Mutations in a nanobody designed against a phage head-tail connector protein

The target is the phage gp6-like head-tail connector protein from Caldilinea sp.

Target sequence: MAAYCTAAEVKAFGRDSTLDDAVLLLLIESVSDLVDRWCRRTFVPASGTRTYDRIDGKTIRLDRELVALTRITTNAGQTFLPASVRLEPRSGPPYLWLTLTGYSDQFLYSGTEVDAVSVEGTWGYKATVPNPIRLATMKWVLTEYNKADVQGFNSIGAAGMSVGMAWASEAAPPMEVQEILALYRRRRIEAAVNGQ

Starting nanobody, numbered sequentially along the chain: QVQLVESGGGLVQAGGSLRLSCAASGRTYTPRVWGWFRQAPGKERESVAAIKSSGDSIHYADSVKGRFTISRDNSKNTVYLQMNSLKPEDTAVYYCAALWTGRSSGYSLKLYWGQGTQVTVSS

Backbone model:
């Protein structure tokens, strides 16, 4: 599983077929996780169900980005399918809220108001990883690769690998990468500030 | 200091199986990513398989897909490579690698390699 790019793509982007596939593989996986940490979101979509307490009115403000809706259910046994729901923004995913579209539709509840509404769907930013995220990942991987000194299984050559040989990098995203990622970075939300 | 120690290599006839293990010492938490790599005499090192410690992401080289299985045991800080239906072309030194990311703030990366274990597949 290549998270946001492949070794072949990094080599093509860097115009250097001699890059070490082993190092690229490890870096691609790890840098993709760092992109998620920087952006405070994941760009790999995943199916799942999220729950919400009682909804006032017809609209749910989603707490995570949604790519596609499968169904909404309530603890009263209601089911709403995508044809009965408007997803917004209308320009397409990621969606941030949904609204029941039937004139007489309303959410009904039985018993508890806690976790009373379930929203099942594909959650994430978009159905596929955005090209700027792929580009940012490739640029960051190359930056880390060049710091790592691929010949430096401690600088004495690949055949001389020793147990515990290591390199280390303090990898802030390069400024060029940060500029690309800025459009995708979610704002930090402090745990003490609820509803803001 | 972190050390990666491979084991389980050896001589096997074509069609046979081996299970490689690689244990990490010197850290109490798991690496972000494990990898298995191999290098045959006179050839470039190539990736074989990789797995995230979370278990939700696995990659195989096309040449081993369907025959090899990578897995890990986070409680033992260990990665495995189950190699089935071995072919003479699989003969190589097999290396494990592990990459840790920083746990606190920041974006540090630390990569370690083992010394390798020989796998020889005879006709």
């Amino acid at each position: 599983m290549a998270a946001y790019c492949t070794a072949a793509e990094v080599k093509a982007f860097g115009r250097d077929s001699t890059l070490d596939d082993a190092v690229l593989l490890l870096l691609i996986e790890s840098v993709s996780d760092l992109v998620d940490r920087w952006c405070r979101r994941t760009f790999v979509p995943a199916s799942g169900t999220r729950t919400y307490d009682r909804i006032d009115g017809k609209t749910i403000r989603l707490d995570r980005e949604l790519v596609a809706l499968t169904r909404i259910t309530t603890n009263a046994g209601q089911t709403f399918l995508p044809a009965s729901v408007r997803l917004e923004p209308r320009s397409g995913p990621p969606y941030l809220w949904l609204t029941l579209t039937g004139y007489s539709d309303q959410f009904l509840y039985s018993g508890t108001e806690v976790d009373a509404v379930s929203v099942e769907g594909t959650w994430g930013y978009k159905a596929t990883v955005p090209n700027p995220i792929r580009l940012a990942t490739m640029k960051w991987v190359l930056t880390e690769y060049n710091k790592a000194d691929v010949q430096g299984f401690n600088s004495i050559g690949a055949a001389g690998m020793s147990v515990g040989m290591a390199w280390a990098s303090e990898a802030a995203p390069p400024m060029e990468v940060q500029e690309i990622l800025a459009l995708y970075r979610r704002r930090r939300i402090e745990a003490a500030v609820n509803g803001q | 200091q972190v050390q990666l120690v491979e084991s389980g290599g050896g001589l096997v006839q074509a069609g046979g199986s081996l299970r490689l293990s690689c244990a990490a010492s010197g850290r109490t938490y798991t690496p972000r990513v494990w990898g298995w790599f191999r290098q045959a005499p006179g050839k470039e090192r190539e990736s074989v398989a990789a797995i995230k410690s979370s278990g939700d992401s696995i990659h195989y080289a096309d040449s081993v897909k369907g025959r090899f299985t990578i897995s890990r045991d986070n409680s033992k800080n260990t990665v495995y490579l189950q190699m089935n239906s071995l072919k003479p072309e699989d003969t190589a030194v097999y290396y494990c690698a592990a990459l840790w990311t920083g746990r606190s703030s920041g974006y540090s990366l630390k990569l370690y390699w083992g010394q390798g274990t020989q796998v020889t597949v005879s006709s």

All structures and effects described here are computational, with each verdict resting on a predicted complex rather than an assay.

Step 1. Lys52Arg/Leu111Ile alters a CDR2 lysine paired with target Asp33 and a CDR3 leucine lying against target Leu26 and Trp167. As far as predicted binding goes, the pair is detrimental. Arg52 adds a salt bridge to target Glu29 and Ile111 reaches target Phe153, while binder Gly102 loses its backbone hydrogen bond to target Arg37. These contacts do not clearly explain the decline. The starting design remains the parent sequence.

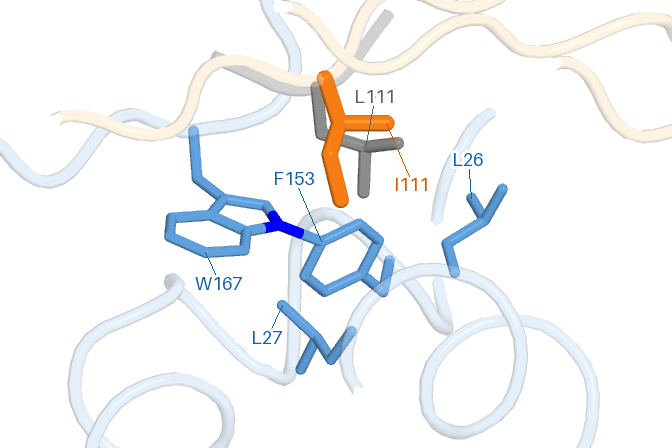
Leu111Ile, with the old side chain in gray, the new one in orange, and target Leu26, Phe153 and Trp167 in blue. Dashes in these pictures mark polar contacts in a single prediction; the text counts only contacts that most of the models share.

Step 2. Arg32Lys/Tyr107Trp/Leu109Phe/Tyr112His changes a CDR1 salt bridge to target Asp33 and several CDR3 contacts. Tyr107 lies among target Leu34, Arg37, Trp38, Trp140 and Pro173, Leu109 meets target Leu34, Glu144 and Trp167, and Tyr112 touches target Gly164. As a result of the mutations, computed affinity decreases. The binder shifts, losing that salt bridge, the contact at 112 and the backbone pairing of 109 with target Ser169. Trp107 and Phe109 find additional neighbors, but their bulk may force the displacement.

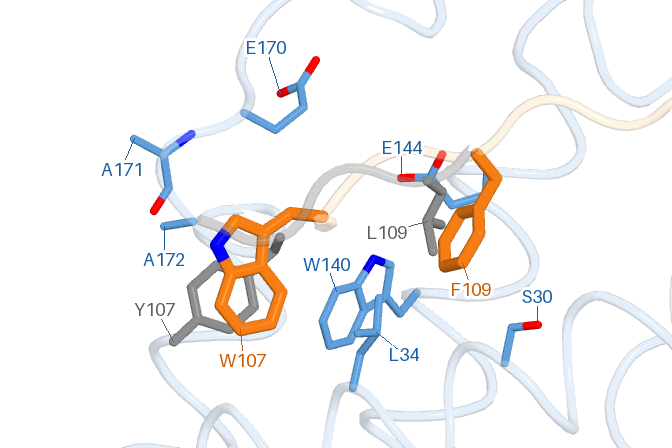
Tyr107Trp and Leu109Phe with target Leu34, Trp140, Glu144 and Ala171.

Step 3. Lys52Glu/Leu111Val reverses the charge facing target Asp33 and shortens the side chain beside target Leu26 and Trp167. The variant behaves in the model as a severely compromised binder. It cannot be placed reliably, so its contacts are unknown. Repulsion between Glu52 and the target's aspartate is plausible, though valine may also cover the hydrophobic surface poorly.

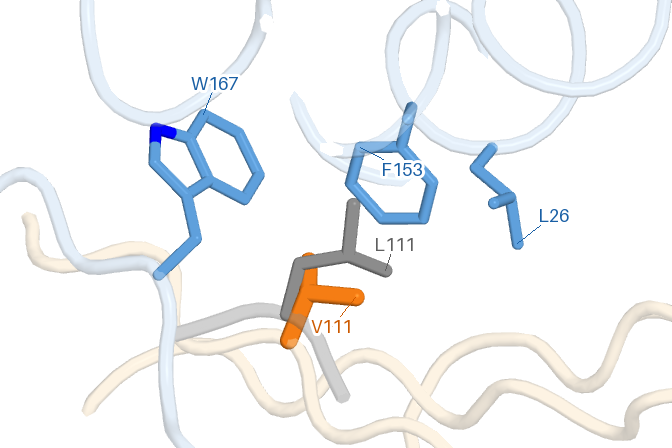
Leu111Val with target Leu26, Phe153 and Trp167.

Step 4. Arg32Tyr/Tyr107Asp replaces the arginine paired with target Asp33 and the tyrosine beside target Trp38 and Trp140. Within the binding region, this combination is predicted to strongly disfavor binding. No dependable arrangement emerges. Aspartate probably suits the largely nonpolar surroundings of 107 badly, since burying a charge costs hydration, but the share due to Tyr32 is unknown.

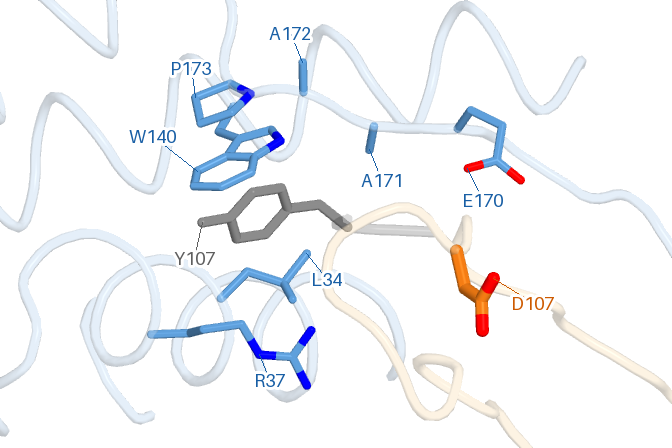
Tyr107Asp, laid onto the parent's pose, with target Leu34, Arg37, Trp140 and Pro173.

Step 5. Arg32Gly/Gly35Lys/Ser57Met/Leu109Val involves the bridge to target Asp33, a CDR1 glycine grazing target Leu26, a CDR2 serine against target Met1, and the leucine beside target Leu34. Probably, the set leaves the binder holding the target far less tightly, according to the prediction. The docking becomes uncertain. Trimming 32 and 109 may remove useful contact surface, and a long, charged lysine may not fit where glycine sat.

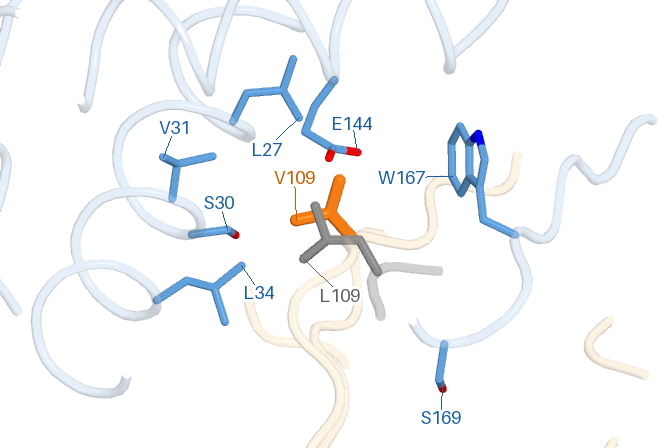
Leu109Val with target Leu34, Glu144, Trp167 and Ser169.

Step 6. Ala50Thr/Ser57Leu/Tyr107Glu/Leu111Tyr changes a CDR2 alanine with no lasting partner, the serine at target Met1, and the CDR3 residues beside target Trp140 and Leu26, respectively. The computed effect on binding, judged against the parent sequence, is a large reduction. The model finds no trustworthy complex. An acid again replaces the ring at 107, a likely liability, although the other mutations may contribute.

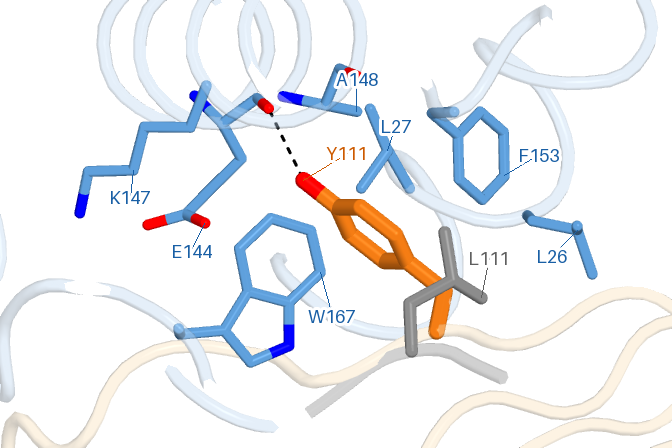
Leu111Tyr with target Leu26, Ala148, Phe153 and Trp167.

Step 7. Trp34Glu/Gly35Thr/Tyr107Asn/Leu111Thr replaces CDR1 residues that only brush target Leu26, along with the same tyrosine and leucine in CDR3. For predicted binding, the combination is highly detrimental. The binder's position is unresolved. Asparagine is neutral, so the trouble at 107 may be loss of the ring as much as added charge. Small polar groups at both 107 and 111 would cover the target's nonpolar side chains poorly.

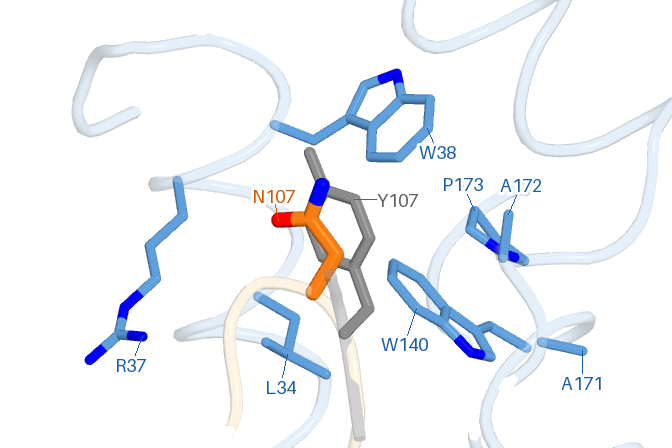
Tyr107Asn with target Leu34, Trp38, Trp140 and Pro173.

Step 8. Arg32Phe/His59Arg/Leu99Val/Ser105Asn alters the bridge to target Asp33, a CDR2 histidine against target Leu25, a CDR3 leucine against target Leu26 and Ser30, and a CDR3 serine without a regular partner. With these mutations, predicted affinity increases. Phe32 spreads across target Ser30, Asp33, Leu34 and Arg37, while Val99 retains only Leu26. Arg59 forms a salt bridge with target Glu29, and Asn105 hydrogen-bonds to the backbone of target Ala172. Broader packing and new polar bonds plausibly outweigh the lost bridge and lost backbone bonds to target Arg37, though no single mutation can be credited. This variant becomes the parent sequence.

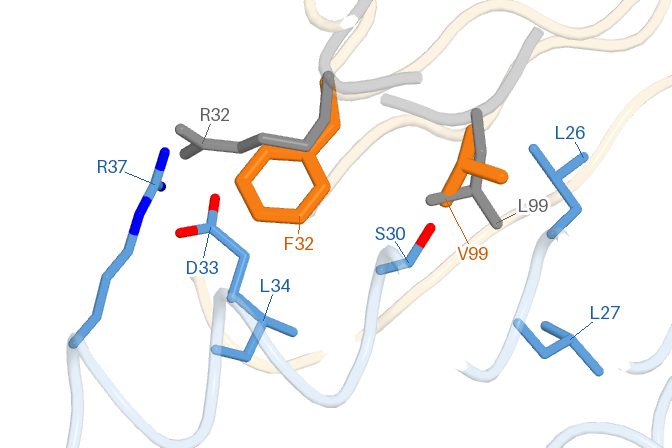
Arg32Phe and Leu99Val with target Leu26, Ser30, Asp33, Leu34 and Arg37.

Step 9. Arg59Lys/Gly106Met/Leu111Asn/Tyr112Phe changes the new partner of target Glu29, a CDR3 glycine skimming target Leu34, the leucine now against target Leu26 and Phe153, and the tyrosine at target Gly164. The variant is modelled as a much poorer binder. Lys59 keeps the salt bridge but leaves target Leu25, and Met106 meets target Arg37. Asn111 and Phe112 make only glancing contacts, and binder Phe37 also loses target Leu26. Weakened hydrophobic packing is the likely cost.

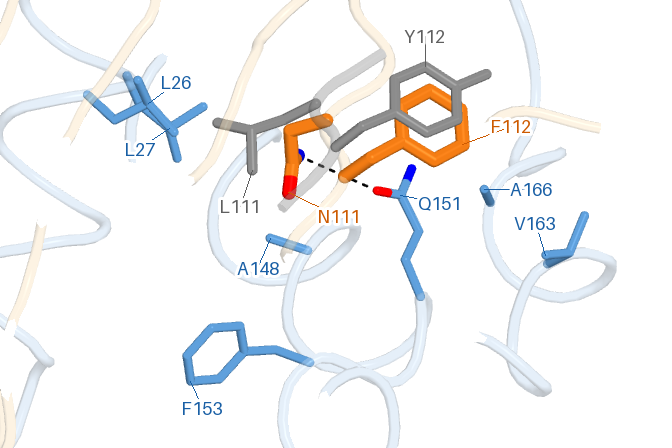
Leu111Asn and Tyr112Phe with target Leu26, Ala148, Phe153 and Ala166.

Step 10. Ile58Leu/Asn105Asp/Ser108Asn/Leu109Gly affects a CDR2 residue marginally touching target Met1, the hydrogen bond to target Ala172, a CDR3 serine against target Trp167, and the leucine at target Leu34 and Glu144. These changes in the binding loops are expected to disfavor binding heavily. No credible binding mode is found. Glycine would leave a gap at 109, and aspartate lacks asparagine's side-chain hydrogen-bond donor. Either could matter.

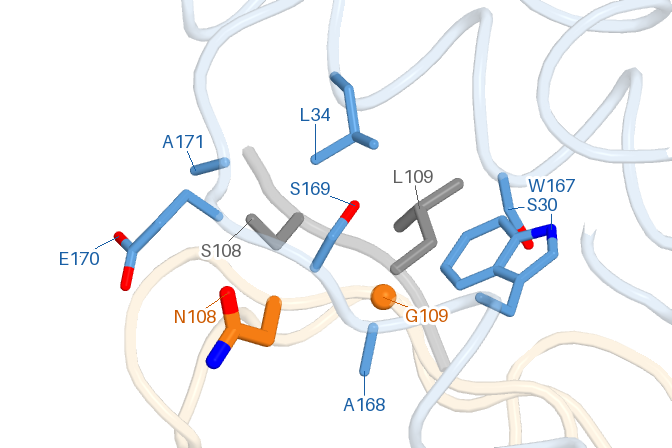
Leu109Gly and Ser108Asn with target Leu34, Trp167 and Ser169.

Step 11. Ile51Met/Ser57Thr/Tyr107Arg/Leu109Asp changes CDR2 residues near target Met1, whose backbone Ser57 now hydrogen-bonds, and the CDR3 pair flanking target Leu34. The set probably leaves the binder attached much less tightly, by computation. Its placement is again unreliable. Charges now occupy both hydrophobic CDR3 positions, and Arg107 and Asp109 could be repelled by target Arg37 and Glu144, respectively.

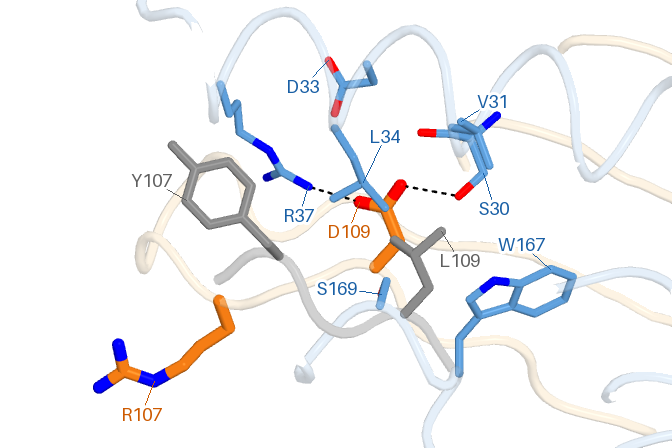
Leu109Asp and Tyr107Arg with target Ser30, Leu34, Arg37 and Trp167.

Step 12. Ala50Tyr/Val99Phe enlarges an alanine at the fringe of target Met1 and Glu29 and the valine against target Leu26. Relative to the parent sequence, the predicted effect is a reduction in binding. Yet Tyr50 meets target Leu26 and hydrogen-bonds to Glu29, and Phe99 adds target Leu27. The contacts do not account for the result, though the rings may crowd the face of this target helix.

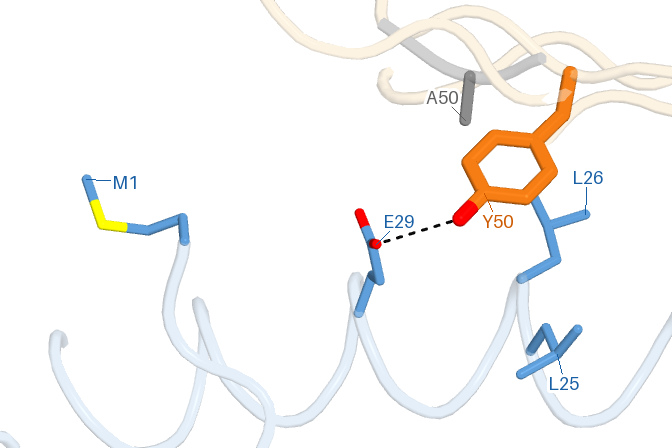
Ala50Tyr with target Met1, Leu25, Leu26 and Glu29.

Step 13. Val99Ile/Thr101Val/Asn105Ile/Lys110Leu lies wholly in CDR3. Val99 meets target Leu26, Thr101 lightly touches target Leu34 and Trp167, Asn105 bonds to target Ala172, and Lys110 runs along target Gly164 to Trp167, bonding to the backbone of Met165. As far as computed binding goes, the set is strongly detrimental. Ile99 adds target Ser30 and Val101 settles against target Leu34, but both of those hydrogen bonds disappear. Leu110 moves to target Glu170, and binder Tyr107 loses target Trp140. Added hydrophobicity apparently cannot replace a good fit to the target's loop.

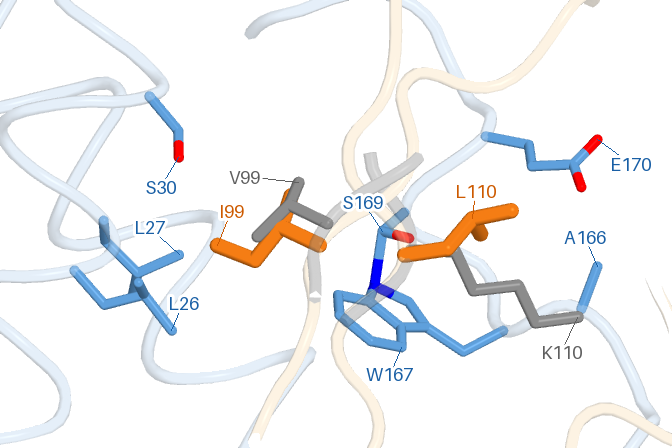
Lys110Leu and Val99Ile with target Leu26, Ser30, Trp167 and Glu170.

Step 14. Ile58Leu/Asn105Gln/Ser108Ile/Leu111Phe changes residues near target Met1, Ala172, Trp167 and Leu26, respectively. As a result, modelled affinity falls. Leu58 has no consistent contact, Gln105 loses the hydrogen bond, and Ile108 turns to target Glu170. Phe111 reaches target Val23 and Leu27 but gives up Phe153, as does binder Trp113. Glutamine keeps the amide, so side-chain length may matter at 105, while the larger ring at 111 may disturb neighboring packing.

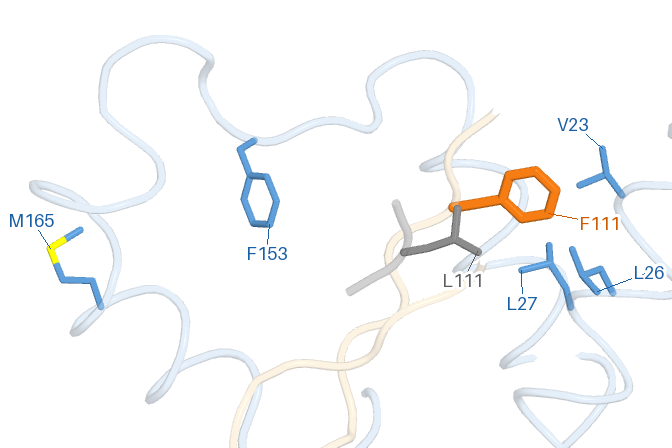
Leu111Phe with target Val23, Leu26, Leu27 and Phe153.

Step 15. Ile51Leu/Ser57Asp/Thr101Ser/Asn105His replaces the slight contacts of Ile51 and Thr101 and the hydrogen bonds to target Met1 and Ala172. The variant behaves as a compromised binder in the prediction. The nanobody repositions: Leu51, Asp57 and Ser101 have no stable partners, and His105 only skims target Arg37. New CDR3 backbone bonds to target Arg37 and Glu170 apparently fail to compensate, and Asp57 may be unwelcome near the acidic target Glu29.

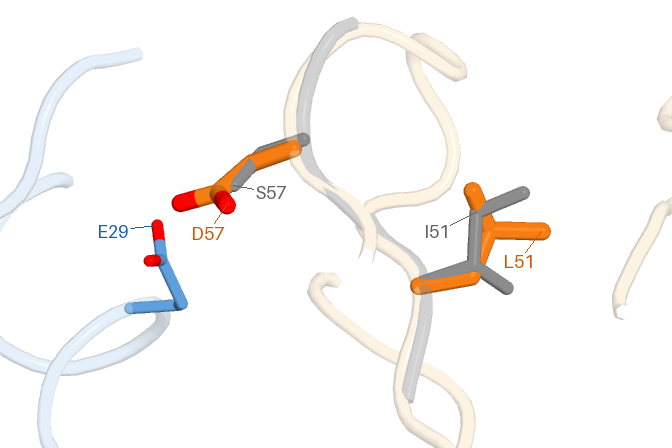
Ser57Asp and Ile51Leu with target Glu29, the old binder laid onto the new pose.

Step 16. Arg103Pro/Gly106Pro replaces a CDR3 arginine with no persistent target contact and the glycine skimming target Leu34. Within the binding region, the pair is predicted to favor binding. Pro103 rests against target Trp167, while Pro106 remains only lightly in touch with Leu34. Proline packs well on aromatic rings and restricts the backbone, so the pair may both add contact and hold CDR3 in a suitable shape. Both mutations are kept.

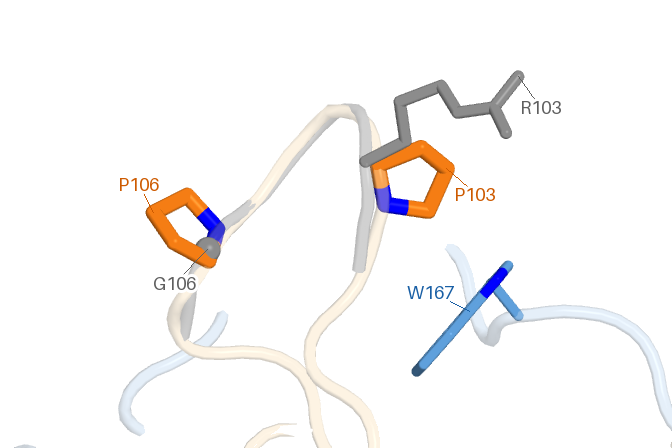
Gly106Pro and Arg103Pro with target Trp167.

The best design overall combines steps 8 and 16, carrying Arg32Phe/His59Arg/Leu99Val/Arg103Pro/Ser105Asn/Gly106Pro. It is predicted to bind far better than the starting nanobody, although confidence in its interface is only moderate.

Final sequence: QVQLVESGGGLVQAGGSLRLSCAASGRTYTPFVWGWFRQAPGKERESVAAIKSSGDSIRYADSVKGRFTISRDNSKNTVYLQMNSLKPEDTAVYYCAAVWTGPSNPYSLKLYWGQGTQVTVSS

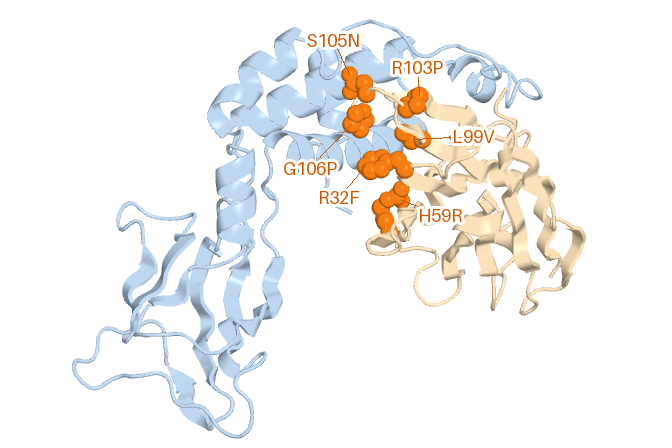
The final complex, with the target in pale blue, the binder in pale orange, and side chains that differ from the start as orange spheres.

The predictions favor a binder that covers the target's helix around Leu26 and Leu34 with well-fitted hydrophobic side chains. Binder Tyr107 lies against target Trp38 and Trp140, Leu109 and Phe32 meet target Leu34, and Val33, Phe37 and Val99 cover target Leu26. Leucine is also preferred at 111. Every variant replacing 107, 109 or 111 fares worse, although each carries other mutations too.

Polar contacts complete the favored surface. Basic side chains at binder Arg45, Lys52 and Arg59 pair with target Asp20, Asp33 and Glu29, and Ser57 and Asn105 bond to the target's backbone. Binder Trp100, Pro103, Ser108 and Lys110 gather around target Trp167, with the prolines possibly steadying CDR3.

The predictions argue against acids at binder positions 52 and 57, charged or small polar residues at 107, 109 and 111, and larger rings at 50, 99, 109 and 111. Extra contacts alone do not ensure better predicted binding.